# Mutating a minibinder against a Novosphingobium nucleotidyltransferase family protein

The target is a nucleotidyltransferase family protein from Novosphingobium.

Target sequence: MTTRLALEATLAAIQPALAAAQQRWWILGSVAVALHGAELHEIRDVDVLLDPHDCPAVFARLGIAVQSGQGDGQFRSEVFQRWDQASLPVEMFAGFKLCEQGVWHELLPQSRMPVQAGAVTVYIPERDELIAMLQRFGRPKDLLRIAALSPSGQFPSRPGSA

Starting binder: NILLEALRQIRNAEDMFEFLRFLLDRARRYADRGGEDFDEFNREIREVRDKARRLLDRRFFRDRDAHDFRRLVDEIERVIQRHQ

Here is the predicted structure of the unmutated complex.
């Protein structure tokens, strides 16, 4: 209960700033999984993928500076900023890249669907694309999220099942 | 099995906590549903639990983490046994 209310309050708080975006944006991470109807487990932040072009306008509405991105051996971005003024932290990134077999690939969802989350509309990748992205990420938590996204959240269809 | 794949990728205590909590939550939801879905899940989750236990036996974790892991595994077992 409190996790869902905190999520919806956070999305309501950030949405007016996201309205400054001219390009497509997405909610990613655990929130995207939850918004597809998987049960909420532990949601600690809201991840938002922006177009780099939109970051100045969006961040200006939040009163925060555009900041160079962060990364590790698997993920990086050209822009990253954290906004802590809502019930959950919002992490906004742009120019998102994934390392696969030593090669960096820009990762931009090809699909986008609207979802009503409390009082606001947000956007997430379509379910099959989100699953494909999680497969590419391949961390233990990404694989758990795939499991959570199965039909009824629990049992994927198996080739041998009658 | 995606859960077995996730288990094979675990490298640290934080991932193990998240995995065991996920497994427990899933077991609880399926126990509440019962029936054919639970029986199939029960067989799968026992295999995953057994492999997790073997990983915990091979890996060094801080004593506090090891205690917490054992508690979670025991709770998963209790949920599974509720429907035998």
């Amino acid at each position: 209960m409190t996790t869902r209310l905190a999520l919806e309050a956070t999305l309501a708080a950030i949405q007016p700033a996201l309205a400054a975006a001219q390009q497509r944006w997405w909610i990613l991470g655990s929130v995207a999984v939850a918004l597809h109807g998987a049960e909420l487990h532990e949601i600690r932040d809201v991840d938002v993928l922006l177009d780099p072009h939109d970051c100045p306008a969006v961040f200006a509405r939040l009163g925060i500076a555009v900041q160079s991105g962060q990364g590790d051996g698997q993920f990086r971005s050209e822009v990253f900023q954290r906004w802590d003024q809502a019930s959950l932290p919002v992490e906004m990134f742009a120019g998102f890249k994934l390392c696969e077999q030593g090669v960096w690939h820009e990762l931009l969802p090809q699909s986008r669907m609207p979802v009503q989350a409390g009082a606001v509309t947000v956007y997430i990748p379509e379910r099959d694309e989100l699953i494909a992205m999680l497969q590419r990420f391949g961390r233990p938590k990404d694989l758990l999220r795939i499991a959570a996204l199965s039909p009824s959240g629990q049992f994927p269809s198996r080739p041998g099942s009658a | 099995n995606i859960l077995l794949e996730a288990l094979r990728q675990i490298r640290n205590a934080e991932d193990m906590f998240e995995f065991l909590r996920f497994l427990l939550d899933r077991a609880r939801r399926y126990a509440d549903r019962g029936g054919e879905d639970f029986d199939e899940f029960n067989r799968e989750i026992r295999e995953v639990r057994d492999k997790a236990r073997r990983l915990l036996d091979r890996r060094f974790f801080r004593d506090r983490d090891a205690h917490d892991f054992r508690r979670l595994v025991d709770e998963i077992e209790r949920v599974i046994q509720r429907h035998q």

Every structure and every verdict on binding here comes from computation, not measurement.

## Design 1: N1S

N1S, at the binder's N-terminus, is predicted to impair binding severely. Asn1 has no lasting contact with the target, and Ser1 only grazes target Gln154. The binder settles differently, bringing its Phe38 against target Pro156. These contacts do not explain so large a loss, and the starting binder remains the parent sequence.

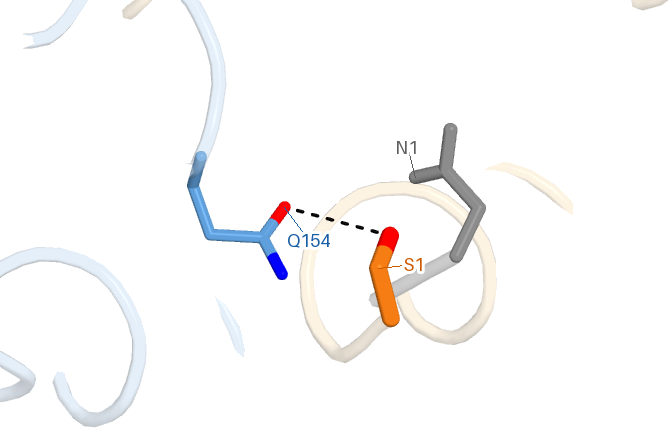
N1S near target Gln154, with the old side chain in gray, the new one in orange and target residues in blue. In every panel, a dashed line is a polar contact in that particular model; the text goes by what most predictions agree on, which may be fewer bonds.

## Design 2: E44L

E44L, in helix 3, is predicted to be harmless, with no real gain. The binder's Glu44 makes no steady contact, whereas leucine reaches target Phe155. As the binder repositions, its Leu3 also meets Phe155 and its Glu14 forms a salt bridge with target Arg44. Leucine suits an aromatic neighbor, but this patch seems to offer little, and the mutation is not kept.

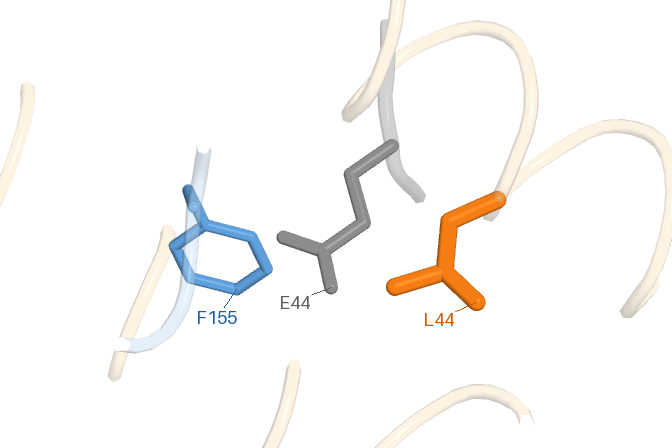
E44L beside target Phe155.

## Design 3: R21G

In helix 2, R21G is predicted to be harmful. Arg21 forms a salt bridge with target Glu42, while glycine merely brushes target His41. The binder moves and picks up contacts with target Phe155 and Pro156, which fail to compensate. The lost charge pair may matter, as may glycine's tendency to loosen a helix. The parent sequence keeps Arg21.

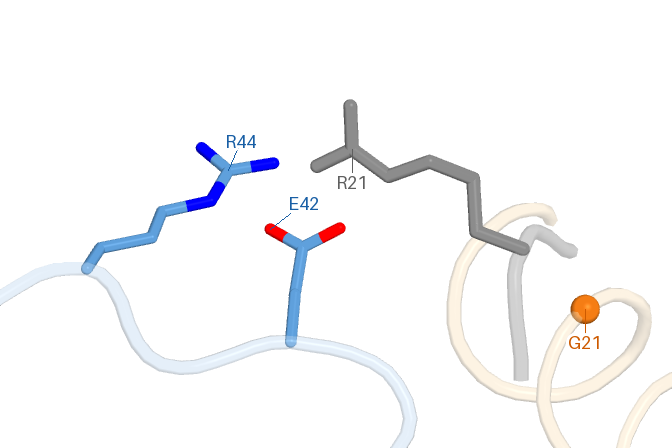
R21G with target Glu42 and Arg44.

## Design 4: F22Y

The helix 2 mutation F22Y is predicted to be very harmful. Phe22 lies against Leu144, Ala147 and Ala148 on a target helix, and tyrosine touches the same residues. The likely problem is the added hydroxyl, which needs room and a hydrogen-bonding partner that these nonpolar side chains cannot supply. Phenylalanine stays.

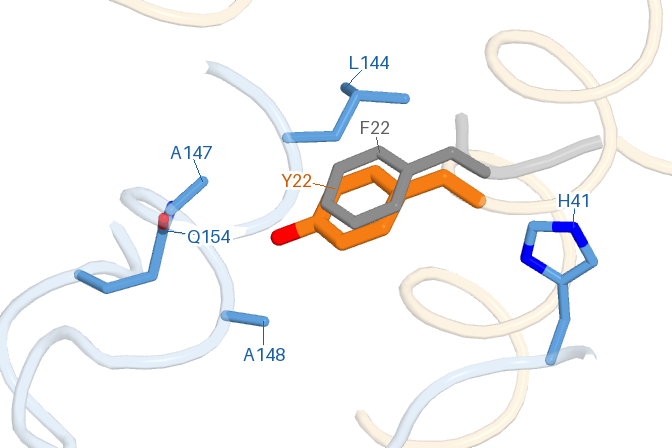
F22Y among target His41, Leu144, Ala147, Ala148 and Gln154.

## Design 5: E18Q

E18Q, also in helix 2, leaves predicted binding essentially unchanged. Glutamate and glutamine both rest against target Lys141. Although a nearby lysine might suggest a need for negative charge, the contact appears to rely on the side chain's length and shape, which the amide preserves. The parent sequence is retained.

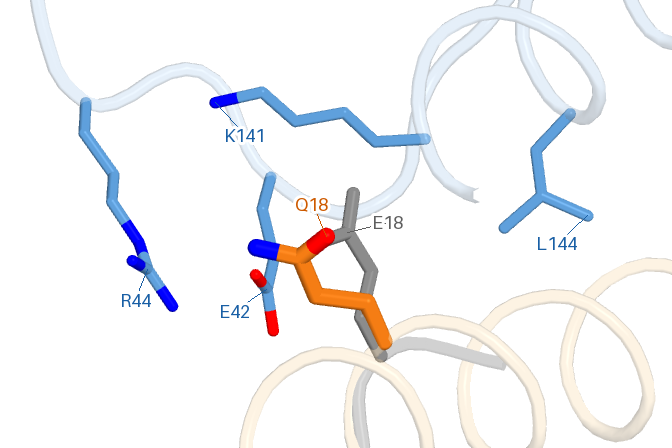
E18Q with target Glu42, Arg44, Lys141 and Leu144.

## Design 6: R29V

Further along helix 2, R29V is predicted to impair binding. Arg29 lies against target Glu39 and forms a salt bridge with it. Valine is short and uncharged, and keeps only a glancing contact with target Ser152. Reach and positive charge both seem useful here, so the loss makes chemical sense, and valine is discarded.

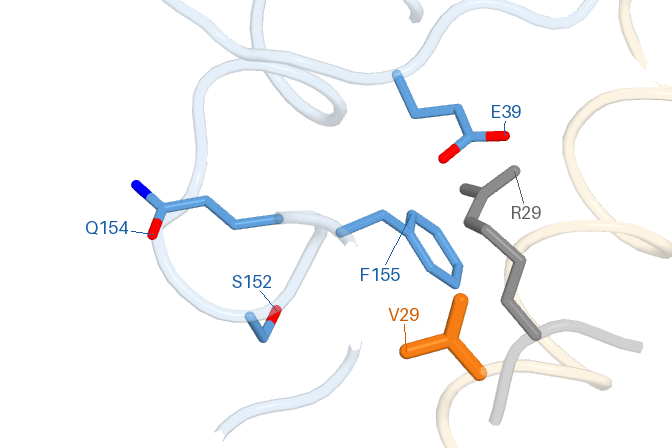
R29V with target Glu39, Ser152, Gln154 and Phe155.

## Design 7: A6L

A6L, in helix 1, is predicted to do substantial harm. Ala6 sits against target Leu143, but with leucine the complex cannot be modelled reliably, so there are no new contacts to interpret. A plausible reading is that alanine lets the helices approach closely and leucine holds them apart. Ala6 remains.

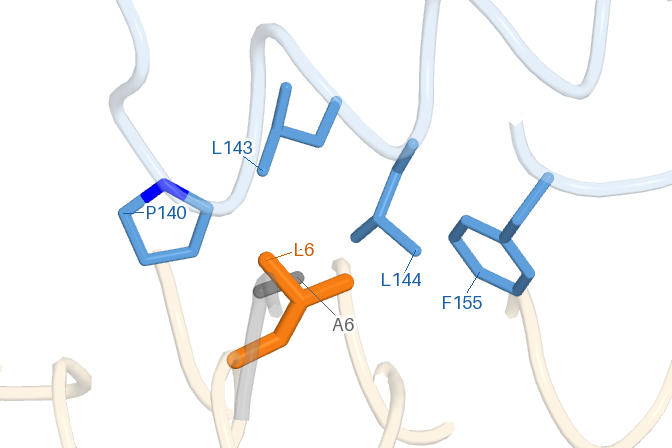
A6L with target Pro140, Leu143, Leu144 and Phe155.

## Design 8: Y30F

Y30F, in helix 2, is predicted to be harmless but no improvement. Tyr30 hydrogen-bonds to the backbone of target Gln154 and leans on target Phe155. Phenylalanine gives up the bond, keeps the Phe155 contact and adds target Ser152, while binder Asp25 gains a hydrogen bond to target His41. The hydroxyl looks dispensable, though the parent sequence stays as it is.

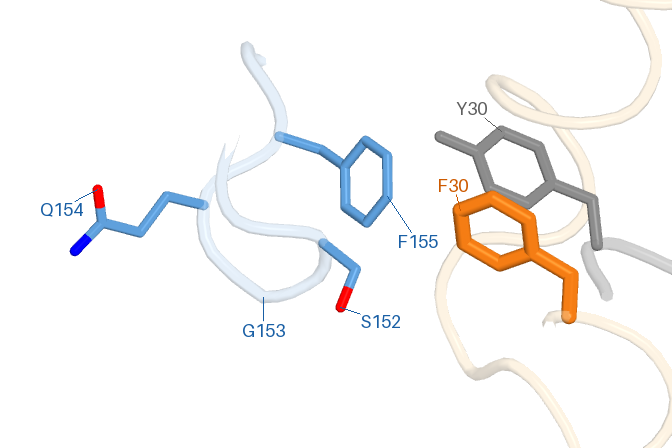
Y30F beside target Ser152, Gly153, Gln154 and Phe155.

## Design 9: A6F

A6F, in helix 1, is predicted to impair binding sharply. Replacing the methyl group that touches target Leu143 with an aromatic ring leaves the binder without a dependable placement. Leucine and phenylalanine are both hydrophobic and fare similarly, which suggests that space is the constraint. The mutation is dropped.

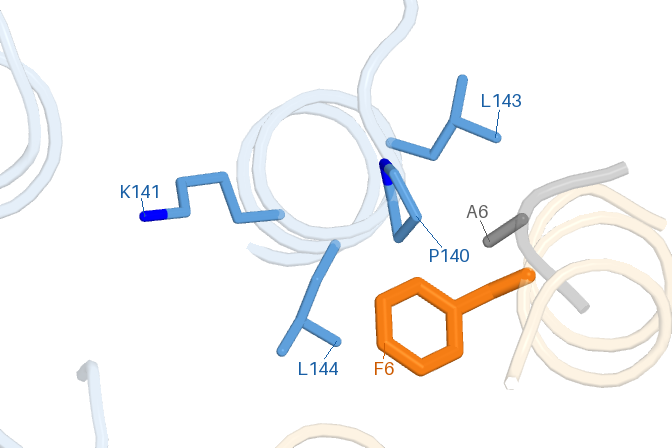
A6F with target Pro140, Lys141, Leu143 and Leu144.

## Design 10: R26Q and Y30A

Together, R26Q and Y30A in helix 2 are predicted to be neutral. Arg26 hydrogen-bonds to the backbone of target Ala147 and Gly153, whereas glutamine only skims target Phe155. Alanine loses Tyr30's contacts with target Gln154 and Phe155.

The binder also moves, so that its Asn1 bonds through the backbone to target Ser157, and its Ile2 meets Phe155 and makes a backbone hydrogen bond with target Pro156. These gains may offset the losses, making it hard to judge either mutation alone. Neither is carried forward.

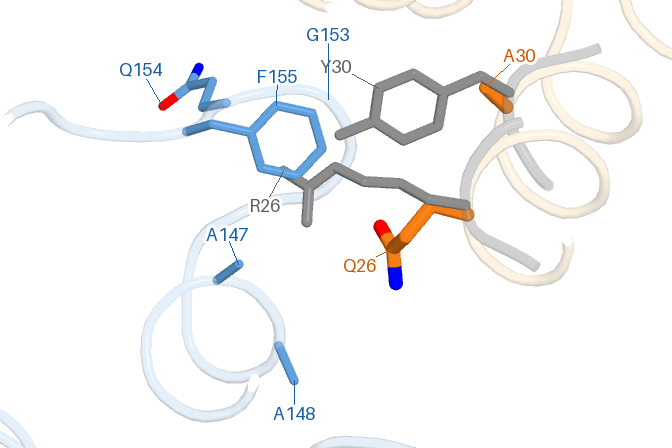
R26Q and Y30A with target Ala147, Ala148, Gly153, Gln154 and Phe155.

## Design 11: E5I

Binding is predicted to suffer with E5I, in helix 1. Glu5 already touches target Leu143, and isoleucine does the same. The binder adjusts its position, gaining a hydrogen bond from its Asp25 to target His41 but losing the contact between its Asp15 and target Pro140. The branched side chain may disturb how the helix sits, despite being the more hydrophobic partner for leucine. Glu5 is retained.

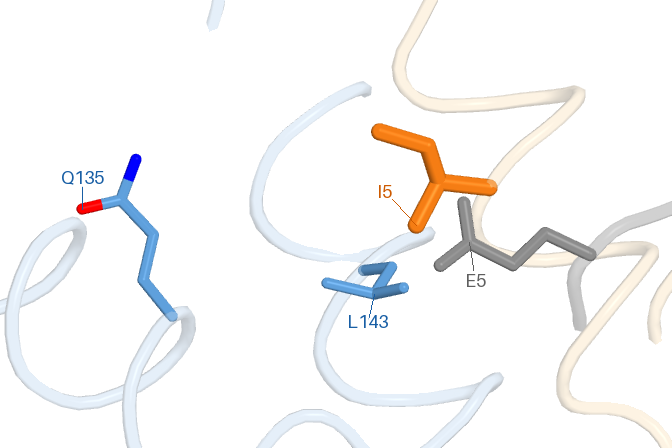
E5I near target Gln135 and Leu143.

## Design 12: L3R

L3R, in helix 1, is predicted to be strongly harmful. Leu3 is only in light contact with target Leu144 and Ala147, yet arginine leaves no trustworthy model of the complex. A charge may be poorly tolerated beside this nonpolar surface, or leucine may help hold the binder's own helices together. The parent sequence is unchanged.

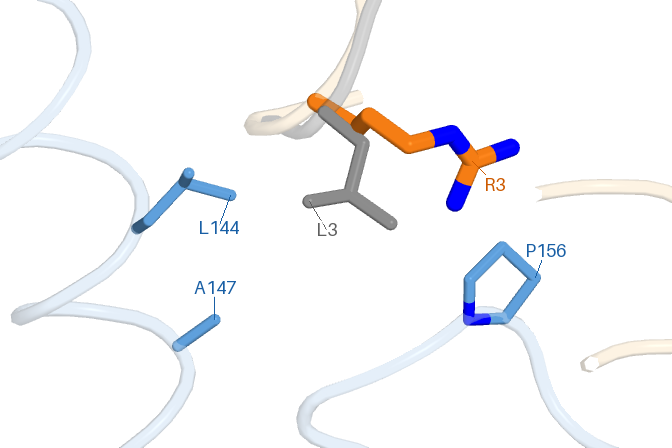
L3R with target Leu144, Ala147 and Pro156.

## Design 13: Q9R

Q9R, toward the end of helix 1, is predicted to improve binding. Gln9 touches target Pro140. Arginine preserves that contact, adds target Leu143 and hydrogen-bonds to the backbone of Gly138 in a target loop. Its long aliphatic stem can cover nonpolar surface while its tip donates to a carbonyl, which probably accounts for the gain.

A change in the binder's position also brings its Arg21 against target His41, and its Phe38 and Phe41 against target Pro156. This design becomes the parent sequence.

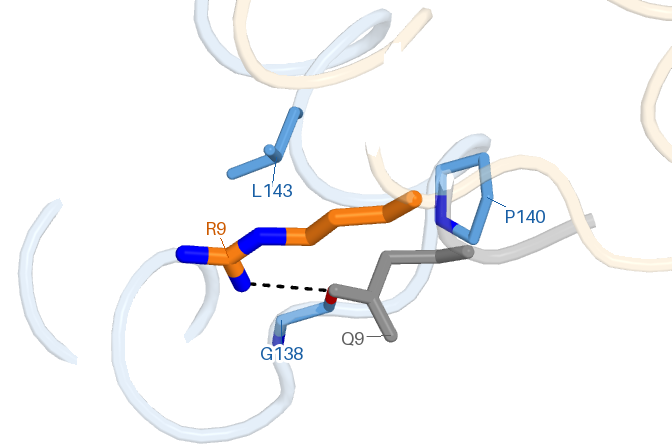
Q9R with target Gly138, Pro140 and Leu143.

## Design 14: D25F

D25F, in helix 2, is predicted to be helpful. In the parent sequence, Asp25 touches and hydrogen-bonds to target His41. Phenylalanine spreads across the target loop at Glu39, Leu40 and His41. The broad ring probably buries more surface, and removing an acid near Glu39 may also help.

Binder Glu18 now contacts and hydrogen-bonds to His41, though it comes close to the like-charged target Glu42, and binder Arg21 leaves His41. D25F joins Q9R in the parent sequence.

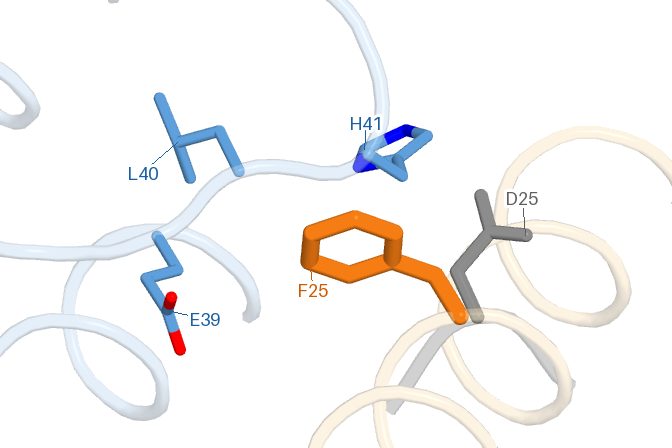
D25F against target Glu39, Leu40 and His41.

## Design 15: I2K and R26I

Combining I2K in helix 1 with R26I in helix 2 is predicted to impair binding greatly. In the parent sequence, Ile2 nestles against target Leu143, Ile146 and Ala147, and Arg26 hydrogen-bonds to the Ala147 backbone. The double mutant cannot be placed with confidence. Lysine on a hydrophobic patch is a reasonable suspect, especially as Arg26 was replaced without net harm in design 10, but neither mutation is tested alone. Both are discarded.

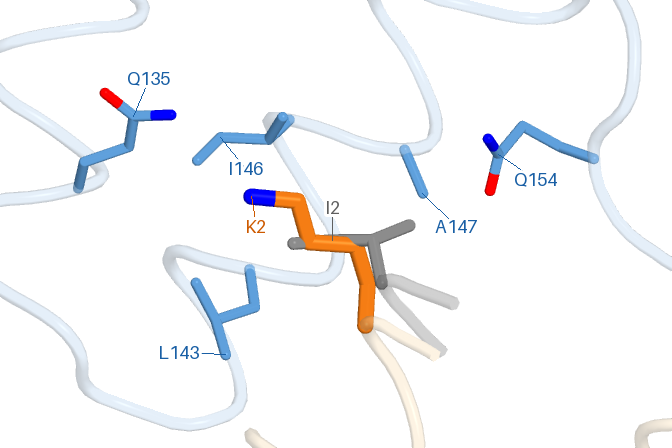
I2K with target Gln135, Leu143, Ile146, Ala147 and Gln154, with the variant laid onto the earlier design's pose.

## Design 16: Y30F and H83N

Y30F in helix 2, paired with H83N in helix 4, is predicted to improve binding. In this parent sequence Tyr30 no longer has a steady target contact, and phenylalanine finds one with target Ser152. His83 grazes target Ser157, while asparagine makes no lasting contact.

The binder reseats, with its Glu14 forming a salt bridge to target Arg44 and its Phe22 gaining target Ala148. It loses the hydrogen bonds from its Glu18 to target His41 and its Arg26 to target Ala147, along with a salt bridge from its Arg33 to target Glu39. Y30F alone was neutral in an earlier background, so the gain could come from either mutation or from the overall adjustment. Both enter the parent sequence.

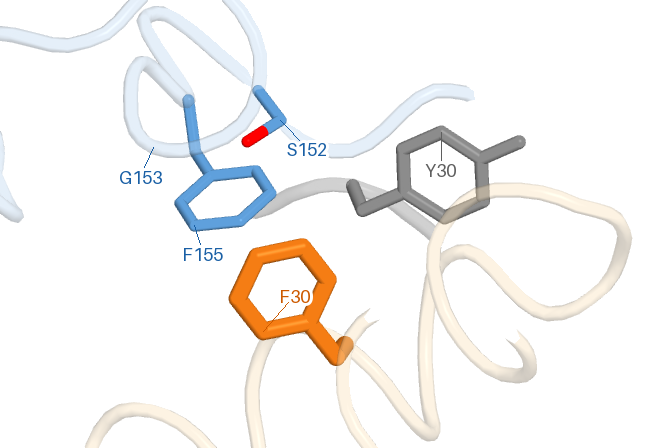
Y30F with target Ser152, Gly153 and Phe155, with the old binder laid onto the new pose.

## Design 17: F19D

A large loss of binding is predicted for F19D, in helix 2. Phe19 rests on target Leu144, and with aspartate no reliable arrangement of the complex emerges. Exchanging a large nonpolar ring for a short acid probably removes hydrophobic contact and puts a charge where it is costly to bury. Phe19 stays.

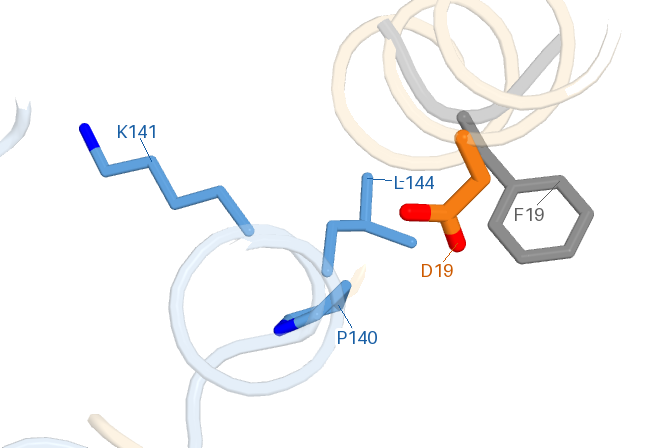
F19D with target Pro140, Lys141 and Leu144, with the variant laid onto the earlier design's pose.

## Design 18: A6L

A6L, in helix 1 of the current parent sequence, is predicted to be very harmful. Ala6 touches target Pro140 and Leu143, and leucine extends to Leu144 as well. Binder Arg26 regains its bond to the target Ala147 backbone, but binder Ile10 loses target Pro140 and binder Phe19 loses Leu144. Leucine appears to gain contact by displacing its neighbors, consistent with the crowding inferred earlier. It is not kept.

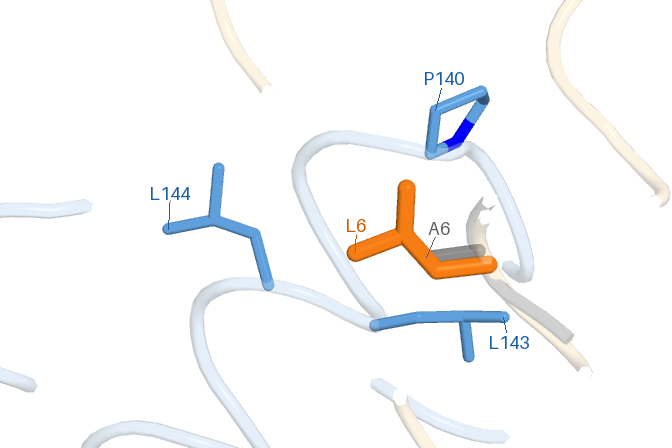
A6L with target Pro140, Leu143 and Leu144.

## The best design

Design 16, carrying Q9R, D25F, Y30F and H83N, is the best overall. Its interface is modelled with confidence, and it is predicted to bind far better than the starting binder.

Final sequence: NILLEALRRIRNAEDMFEFLRFLLFRARRFADRGGEDFDEFNREIREVRDKARRLLDRRFFRDRDAHDFRRLVDEIERVIQRNQ

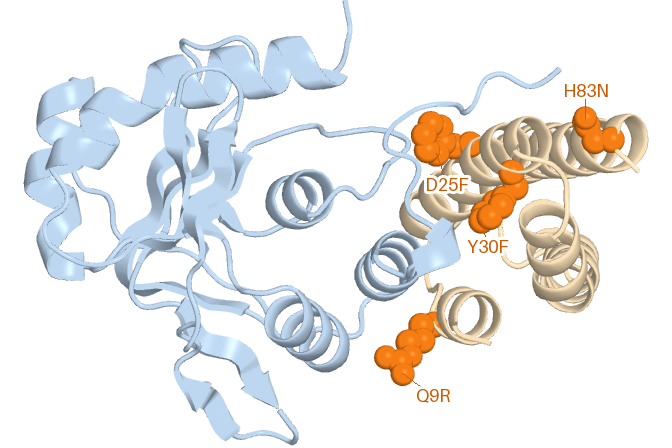
The final complex, with the target in pale blue, the binder in pale orange and side chains that differ from the start as orange spheres.

## What this target wants from a binder

The predictions favor a close, largely nonpolar fit along the target helix from Pro140 to Ala148. On the binder, that means a small residue at position 6, with Ala preferred to Leu or Phe, and hydrophobic rings at Phe19 and Phe22. Leu3 is worth preserving, and probably Ile2 as well. Bulk at position 6, charge at 3 or 19, and a hydroxyl on the ring at 22 are all strongly disfavored.

Around this core, the predictions favor binder Arg9 reaching the backbone of target Gly138, binder Phe25 covering the target loop from Glu39 to His41, and binder Arg29 pairing with Glu39. They also prefer Glu to Ile at position 5, Arg to Gly at 21 and, for unclear reasons, Asn to Ser at 1.

Binder positions 18, 30 and 44 look more forgiving, and Phe30 with Asn83 is supported only as a pair. Extra contacts near target Phe155 and Pro156 bring no consistent predicted benefit, so the favored approach is to extend onto the flanking loops at Gly138 and His41 while leaving the tight core undisturbed.